The target was phosphoribosylglycinamide formyltransferase 1, from bacteria.

Target sequence: MLEVGWFSTGRGEGSRGLLQSAVEAIHRGYLKARIRFVFCNREPGEHEGSDRFMALVRSYRIPLLTLSSRRFRKERGAPTFDSVRLDYDRVVLTLIEPYAPQVVVLAGYMLIVGGELCRRYPMLNLHPALPHGPQGTWQEVIWALIAQQARESGAMVHLATEEVDRGPAITYVSFPIQGDRFAPLWEEVKGLSVEEMQKRWGESLALFQAIRQEGMKRERPLLVETLRAFAEGHLRLVDGQPQRADGQPLPLCLNEVVERALQEHTIPQV

Starting minibinder: GLSPMQRLILGEGVAEYRRVPPYYEEEEELLDVLAHKMRKRFKSLGVTDEAEVDRQLNEVVEELKKIIAAER

Structure prediction before any mutation:
Amino acid sequence: MLEVGWFSTGRGEGSRGLLQSAVEAIHRGYLKARIRFVFCNREPGEHEGSDRFMALVRSYRIPLLTLSSRRFRKERGAPTFDSVRLDYDRVVLTLIEPYAPQVVVLAGYMLIVGGELCRRYPMLNLHPALPHGPQGTWQEVIWALIAQQARESGAMVHLATEEVDRGPAITYVSFPIQGDRFAPLWEEVKGLSVEEMQKRWGESLALFQAIRQEGMKRERPLLVETLRAFAEGHLRLVDGQPQRADGQPLPLCLNEVVERALQEHTIPQV
Amino acid sequence: GLSPMQRLILGEGVAEYRRVPPYYEEEEELLDVLAHKMRKRFKSLGVTDEAEVDRQLNEVVEELKKIIAAER
Repeated sequence: MLEVGWFSTGRGEGSRGLLQSAVEAIHRGYLKARIRFVFCNREPGEHEGSDRFMALVRSYRIPLLTLSSRRFRKERGAPTFDSVRLDYDRVVLTLIEPYAPQVVVLAGYMLIVGGELCRRYPMLNLHPALPHGPQGTWQEVIWALIAQQARESGAMVHLATEEVDRGPAITYVSFPIQGDRFAPLWEEVKGLSVEEMQKRWGESLALFQAIRQEGMKRERPLLVETLRAFAEGHLRLVDGQPQRADGQPLPLCLNEVVERALQEHTIPQV
Repeated sequence: GLSPMQRLILGEGVAEYRRVPPYYEEEEELLDVLAHKMRKRFKSLGVTDEAEVDRQLNEVVEELKKIIAAER
């Protein structure tokens, strides 16, 4: 039984959907894990989306831990959260320590995790890019893929470090972005530079949105299958570092199981 | 006034602010990320004493906040 901690700001439907997917997989016995707690960096009344997320957590009867990052910063008169991050993370450690998680999932957690916290507990972060693909925000990744006329996109789970998006990749899923539904979308932009596409459509570009949508629908099963790989012993942690049990190098490709999961489920609604 | 190093870092922060997509719905989250990047930038330019980085960074952040407020 994998003991999981869950961190989220809980602001949007994506954050709720990730938690729902994990809980549903646990309830049907597919994921042999226990979510020991959910930590939210908001308190009731601060944001409508976070309130909905916290209500969802309570409906699952999972212990809910909160510490408002906004209040923490304001009470200390700090100009930004950056200057109080270490102190904040130390309080978070005292809150979560009694639950003794084996791994922590960062699922829509909007704060940068400080070095002490991510060294104390292995933290898994979902990022909508391939391990060997373009770096940057998810928007920058998609524009780079379009500029390169890339054949594929994907998503990964990586170990979080204090350097944003720079930890080792653990798992990934890939999908084609050429042919099939994408062919007419590429034809619509043929001969245009990314600068021209951005000026004309920005993120409303159908090609951009299609890449985003195909990635988004794979994120939830990727996270569940990553946790399942840990729970079943295919992935393990040695001194806080992920390894494949079969001795092969990371990252572990999860295309087959993720695609199977998509075939078994209607695409989750936003 | 700000030192030449501080002005350089402020300019980089302003450019990043103007580039960052609307994914940061709240100004506090955006400022945290910008401050984090600027802190690393001070250290990469040789300011390694944490108290000195804090002092210089806070001055830059206050100017950045003024620029952001003026652009709203």

All the structures and effects described here were predicted by computer and judged at the binding interface, with nothing measured in the laboratory.

The first round paired E28L with E29D in the binder's second helix. Glu28 had formed salt bridges with the target's Arg70 and Arg73, while Glu29 had bridged to target Arg11 and Arg42 and rested against Met110. Predicted binding was far weaker. Leu28 only grazed Arg73, and the shorter Asp29 kept just Arg42. Losing charge pairs along this arginine-rich surface probably outweighed the contacts gained elsewhere.

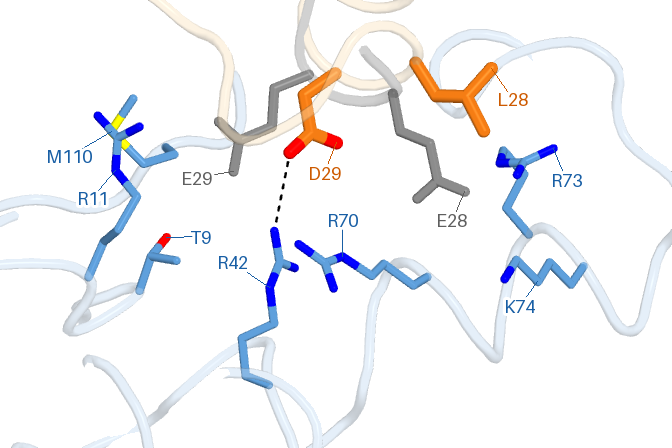
E28L and E29D are shown near target Arg11, Arg42, Arg70 and Arg73, with old side chains gray, new ones orange and target residues blue. Here and below, any dashes link polar atoms that lie close in one sampled model; the text follows the consensus of the predictions, so the two can differ.

Round two tried R19S and A35G. In the binder's first helix, Arg19 had made a salt bridge with target Glu140, and in the second, Ala35 had nestled against target Thr80 and Asp82. The result was a large predicted loss, and the binder could not be placed reliably. Serine lacks arginine's charge and reach, and glycine tends to loosen helices, so either swap might have been responsible.

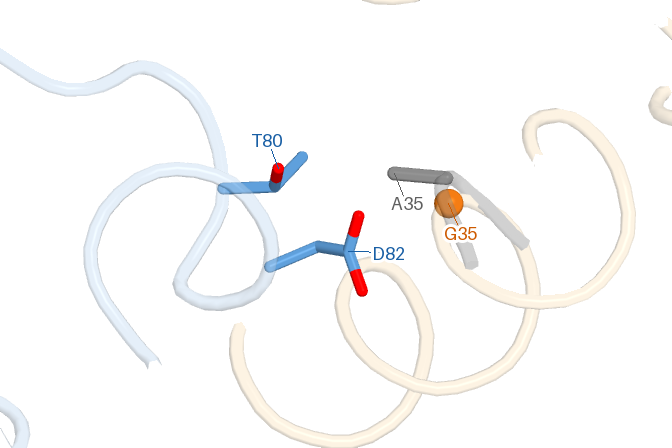
A35G is shown beside target Thr80 and Asp82.

Next, still on the starting sequence, came I9V and E29I. Ile9, in the first helix, had no lasting contact with the target, whereas Glu29 had engaged target Arg11, Arg42 and Met110. Predicted affinity was higher, and this variant became the parent sequence. Ile29 gave up the salt bridges but stayed against Met110, and Val9 remained out of steady contact. A nonpolar side chain may have suited the neighbouring methionine better than a charged one, although neither swap was tested alone.

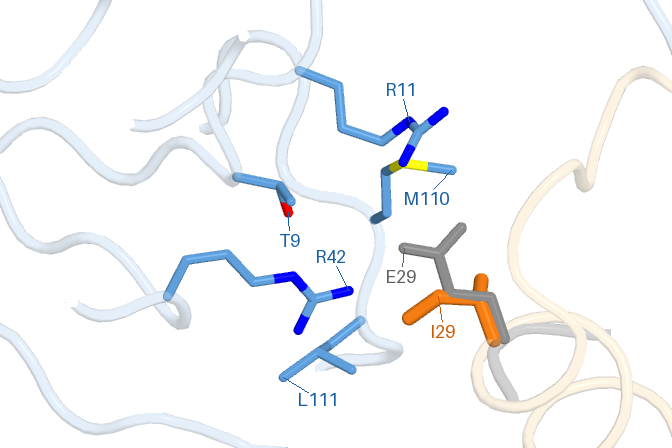
E29I is shown with target Arg11, Arg42 and Met110.

Round four brought E25Q and E26Q to the loop between the binder's first two helices. Both glutamates had formed salt bridges with target Arg11, and Glu26 also with target Arg42. The pair was predicted to diminish binding sharply. Gln25 hardly reached Arg11, and Gln26 was left hydrogen bonding to Arg42. Because glutamine is about the size of glutamate but neutral, the loop's negative charge seemed to be what mattered.

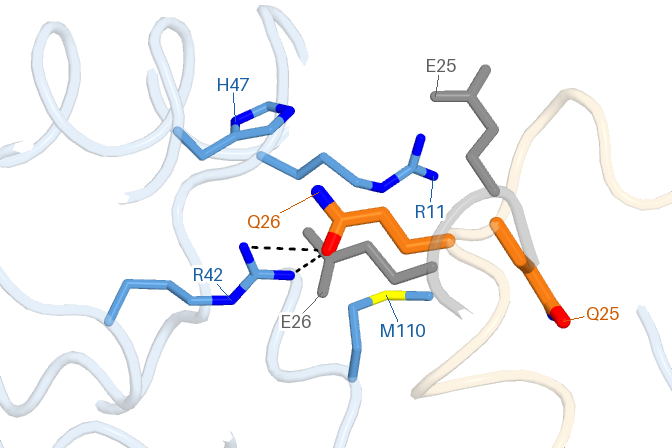
E25Q and E26Q appear near target Arg11 and Arg42.

The fifth round combined R19K and D32L. Binder Arg19 had paired with target Glu140. Asp32, in the second helix, had lain against target Phe81, bridged to Arg85 and hydrogen bonded to the backbone of Asp82, despite their like charges. Predicted affinity was much lower, and no dependable bound arrangement emerged. Leucine could not have supplied those polar bonds, and lysine, though still positive, may have been a poor substitute for arginine's broad, flat tip.

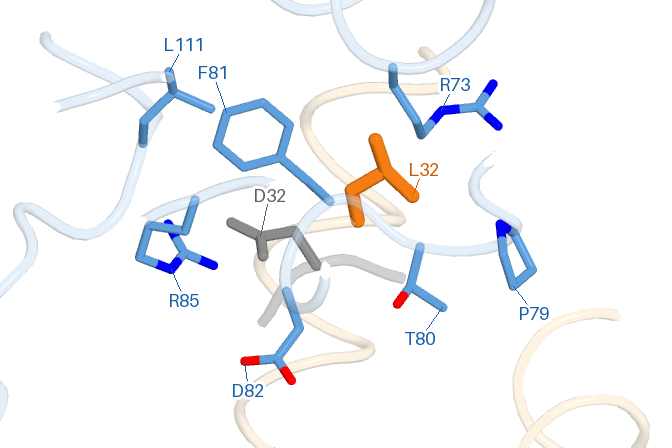
D32L is drawn among target Phe81, Asp82 and Arg85.

In round six the swaps were D32S and H36F. Asp32 had touched target Phe81, Asp82 and Arg85, and His36, a helical turn along, had leaned on target Ile112. Predicted binding was essentially unchanged, so the parent sequence stayed. Ser32 still met Phe81 and now hydrogen bonded to Arg85, Phe36 kept the Ile112 contact, and binder Glu28 settled against target Arg73. A small polar residue could apparently stand in at position 32, unless the swaps had opposing effects that cancelled.

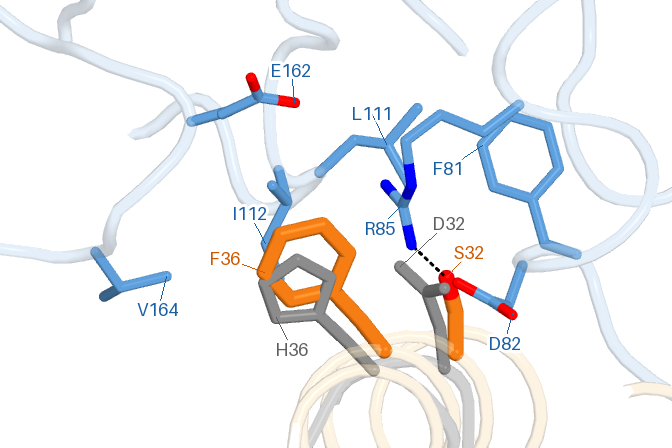
D32S and H36F are shown with target Phe81, Arg85 and Ile112.

Round seven tested E26Y and V61I. The loop's Glu26 had paired with target Arg11 and Arg42, and Val61, in the third helix, had touched target Thr80. Binding was predicted to be weaker. Tyr26 lay against Arg11 without any salt bridge, while Ile61 preserved the Thr80 contact, making the missing charge the likelier cause.

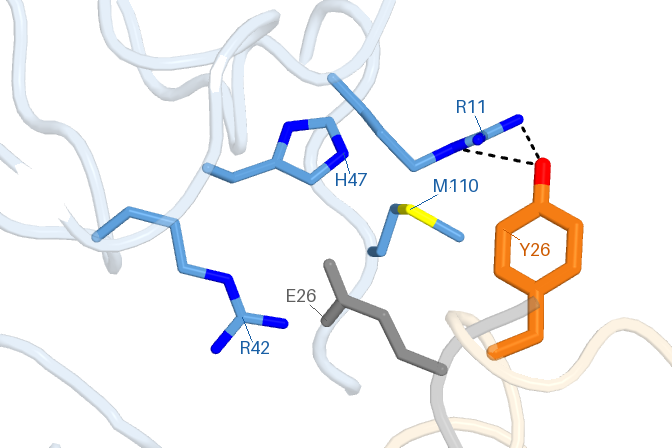
E26Y is shown next to target Arg11 and Arg42.

Then came E26K with E28D. Binder Glu26 had bridged to target Arg11 and Arg42. Binder Glu28 had bridged to target Arg73 and rested on Arg70, hydrogen bonding to its backbone. A steep predicted loss followed, with no trustworthy placement of the binder. Lysine at position 26 would plausibly have been repelled by the arginines, and the shorter acid at 28 may have added to the cost.

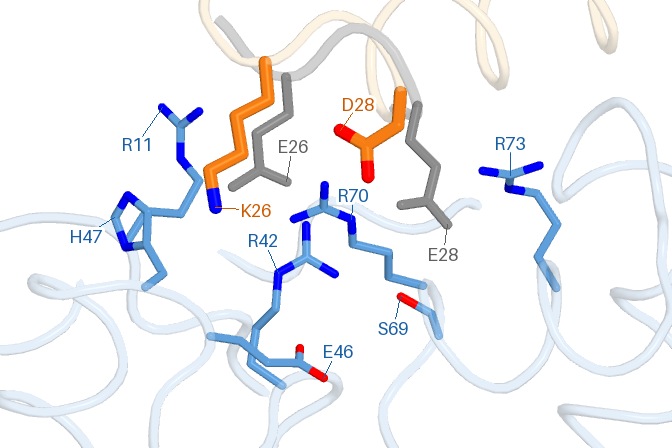
E26K and E28D appear with target Arg11, Arg42, Arg70 and Arg73.

Round nine exchanged two binder arginines through R19H and R39K. Arg19 had formed a salt bridge with target Glu140, and Arg39, in the second helix, with target Asp82. Predicted binding came out far weaker, and the complex was too uncertain for its contacts to be read. Every variant replacing Arg19 had now fared this way, which hinted that it was an anchor, but each had carried a second swap.

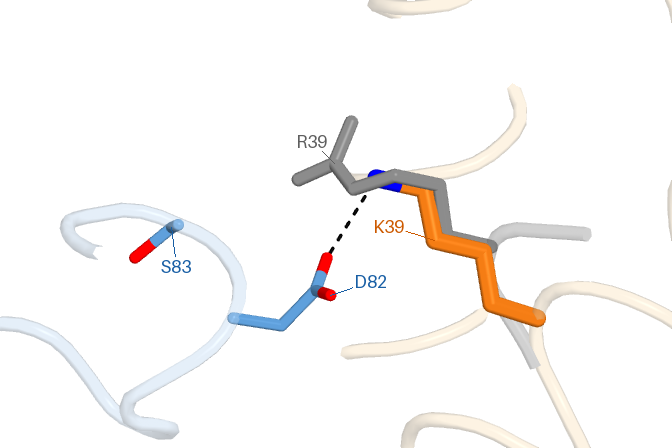
R39K is drawn beside target Asp82 and Ser83.

The tenth round put E26Y together with A35K. Binder Glu26 had held target Arg11 and Arg42, and binder Ala35 had sat against target Thr80 and Asp82. These swaps were predicted to diminish binding greatly, and the binder found no convincing position. E26Y had done less harm alongside V61I, suggesting that lysine was too long for the space alanine had occupied.

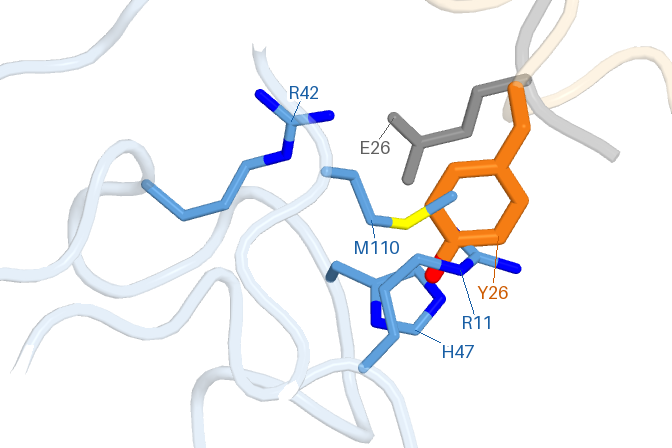
E26Y, laid onto the parent's pose, is shown near target Arg11 and Arg42.

Round eleven made the loop swaps Y24I and E25Q. Tyr24 had only brushed target Met110, while Glu25 had formed a salt bridge with target Arg11. Predicted affinity was lower. Ile24 made glancing contact with target Gln139, and Gln25 had no consistent partner. As in round four, removing negative charge near Arg11 was a likely reason, though losing the tyrosine could have contributed.

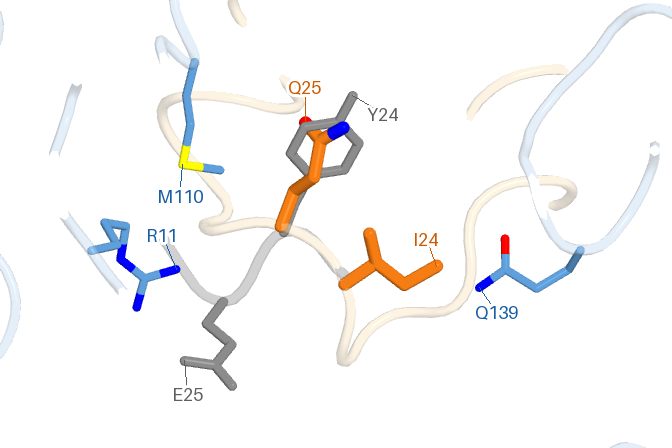
Y24I and E25Q are shown with target Arg11, Met110 and Gln139.

Round twelve introduced P21H and H36Y. Pro21, in the binder's first helix, had made no persistent target contact, and binder His36 had rested on target Ile112. The combination was predicted to boost binding, and both swaps joined the parent sequence. Tyr36 kept Ile112, reached target Val164 as well, and hydrogen bonded to the backbone at target Glu162 and Val164. Phenylalanine had made no such bonds in round six, so the tyrosine hydroxyl offered a plausible explanation. His21 found no steady partner, but replacing a helical proline might have helped indirectly.

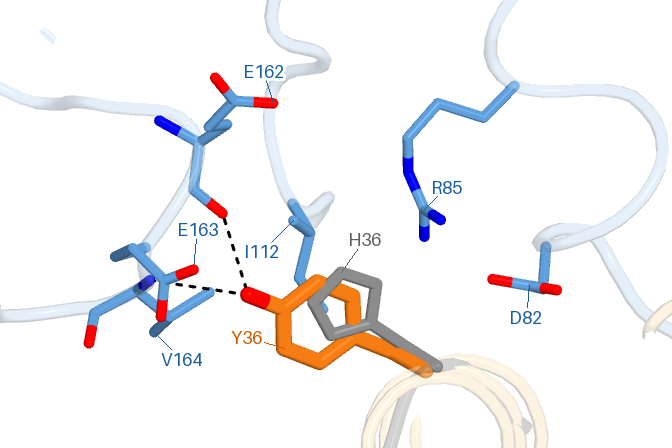
H36Y is drawn with target Ile112, Glu162 and Val164.

On that new parent sequence, round thirteen tried E26D and E28R. Binder Glu26 had paired with target Arg11 and Arg42, and binder Glu28 with target Arg70 and Arg73. Predicted binding was much weaker. Asp26 retained its salt bridges and added Arg70, whereas Arg28 pressed a positive charge against that same arginine. The charge reversal therefore looked the likelier cause, and extra packing elsewhere did not make up for it.

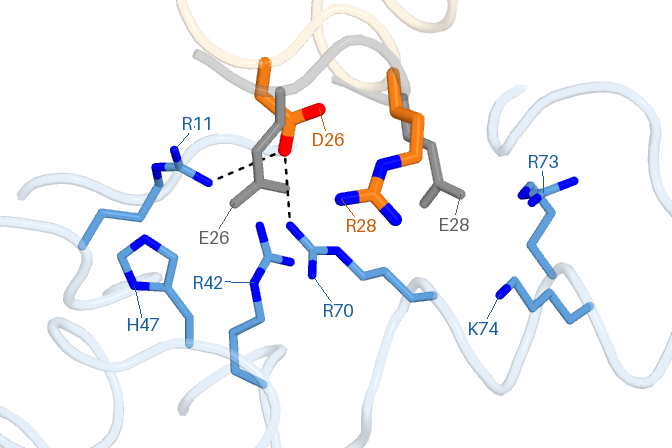
E26D and E28R appear among target Arg11, Arg42, Arg70 and Arg73.

Round fourteen combined V20D in the first helix with L31T in the second. Val20 had lightly touched target Glu140, and Leu31 had skimmed target Thr80. The predicted loss was large. Thr31 settled against Thr80, Asp20 had no stable contact, and the whole binder shifted. Its Glu28 traded target Arg73 for Arg42, its Glu27 picked up Arg73, and its Tyr36 lost the bond to target Glu162. Repulsion between Asp20 and target Glu140 may have prompted the move, though the contacts did not establish that.

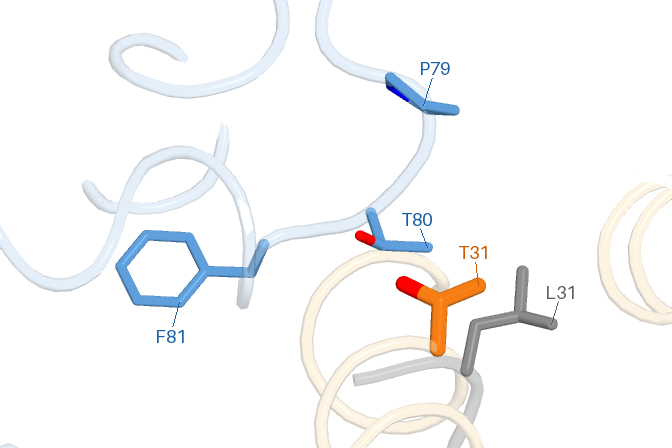
L31T is shown beside target Pro79, Thr80 and Phe81.

The best design overall was thus the one from round twelve, carrying I9V, P21H, E29I and H36Y. Its predicted binding was far stronger than that of the starting sequence, and its interface was modelled with confidence.

Final sequence: GLSPMQRLVLGEGVAEYRRVHPYYEEEEILLDVLAYKMRKRFKSLGVTDEAEVDRQLNEVVEELKKIIAAER

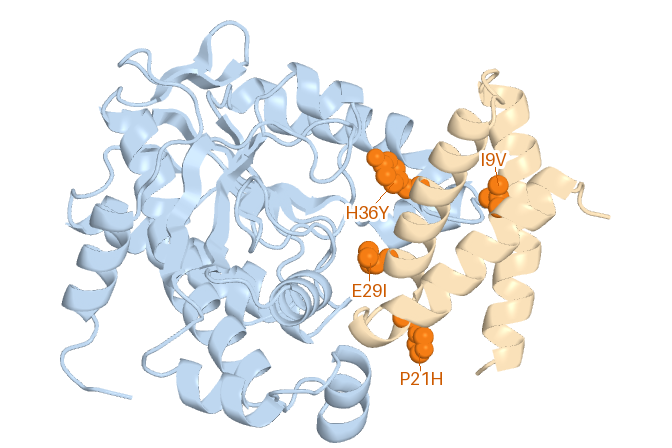
The whole final complex is shown with the target pale blue, the binder pale orange and the side chains changed by I9V, P21H, E29I and H36Y as orange spheres.

So what did this target want from a binder? The predictions favored acidic side chains at binder positions 25, 26 and 28, facing target Arg11, Arg42, Arg70 and Arg73, and arginines at binder positions 19 and 39, facing target Glu140 and Asp82. Among those charges, they favored a nonpolar isoleucine at 29 against target Met110, a small polar residue at 32 near target Arg85, and a compact alanine at 35 against target Thr80 and Asp82. At 36 they favored tyrosine, which could both lie against target Ile112 and Val164 and bond to the nearby backbone.

Since the swaps always came in pairs, these individual preferences remained inferences. With that caution, the predictions argued against neutralizing the acidic loop, putting positive charge at 26 or 28, replacing Arg19, using leucine at 28 or 32, using glycine or lysine at 35, or making the nonpolar residues at 20 and 31 polar together.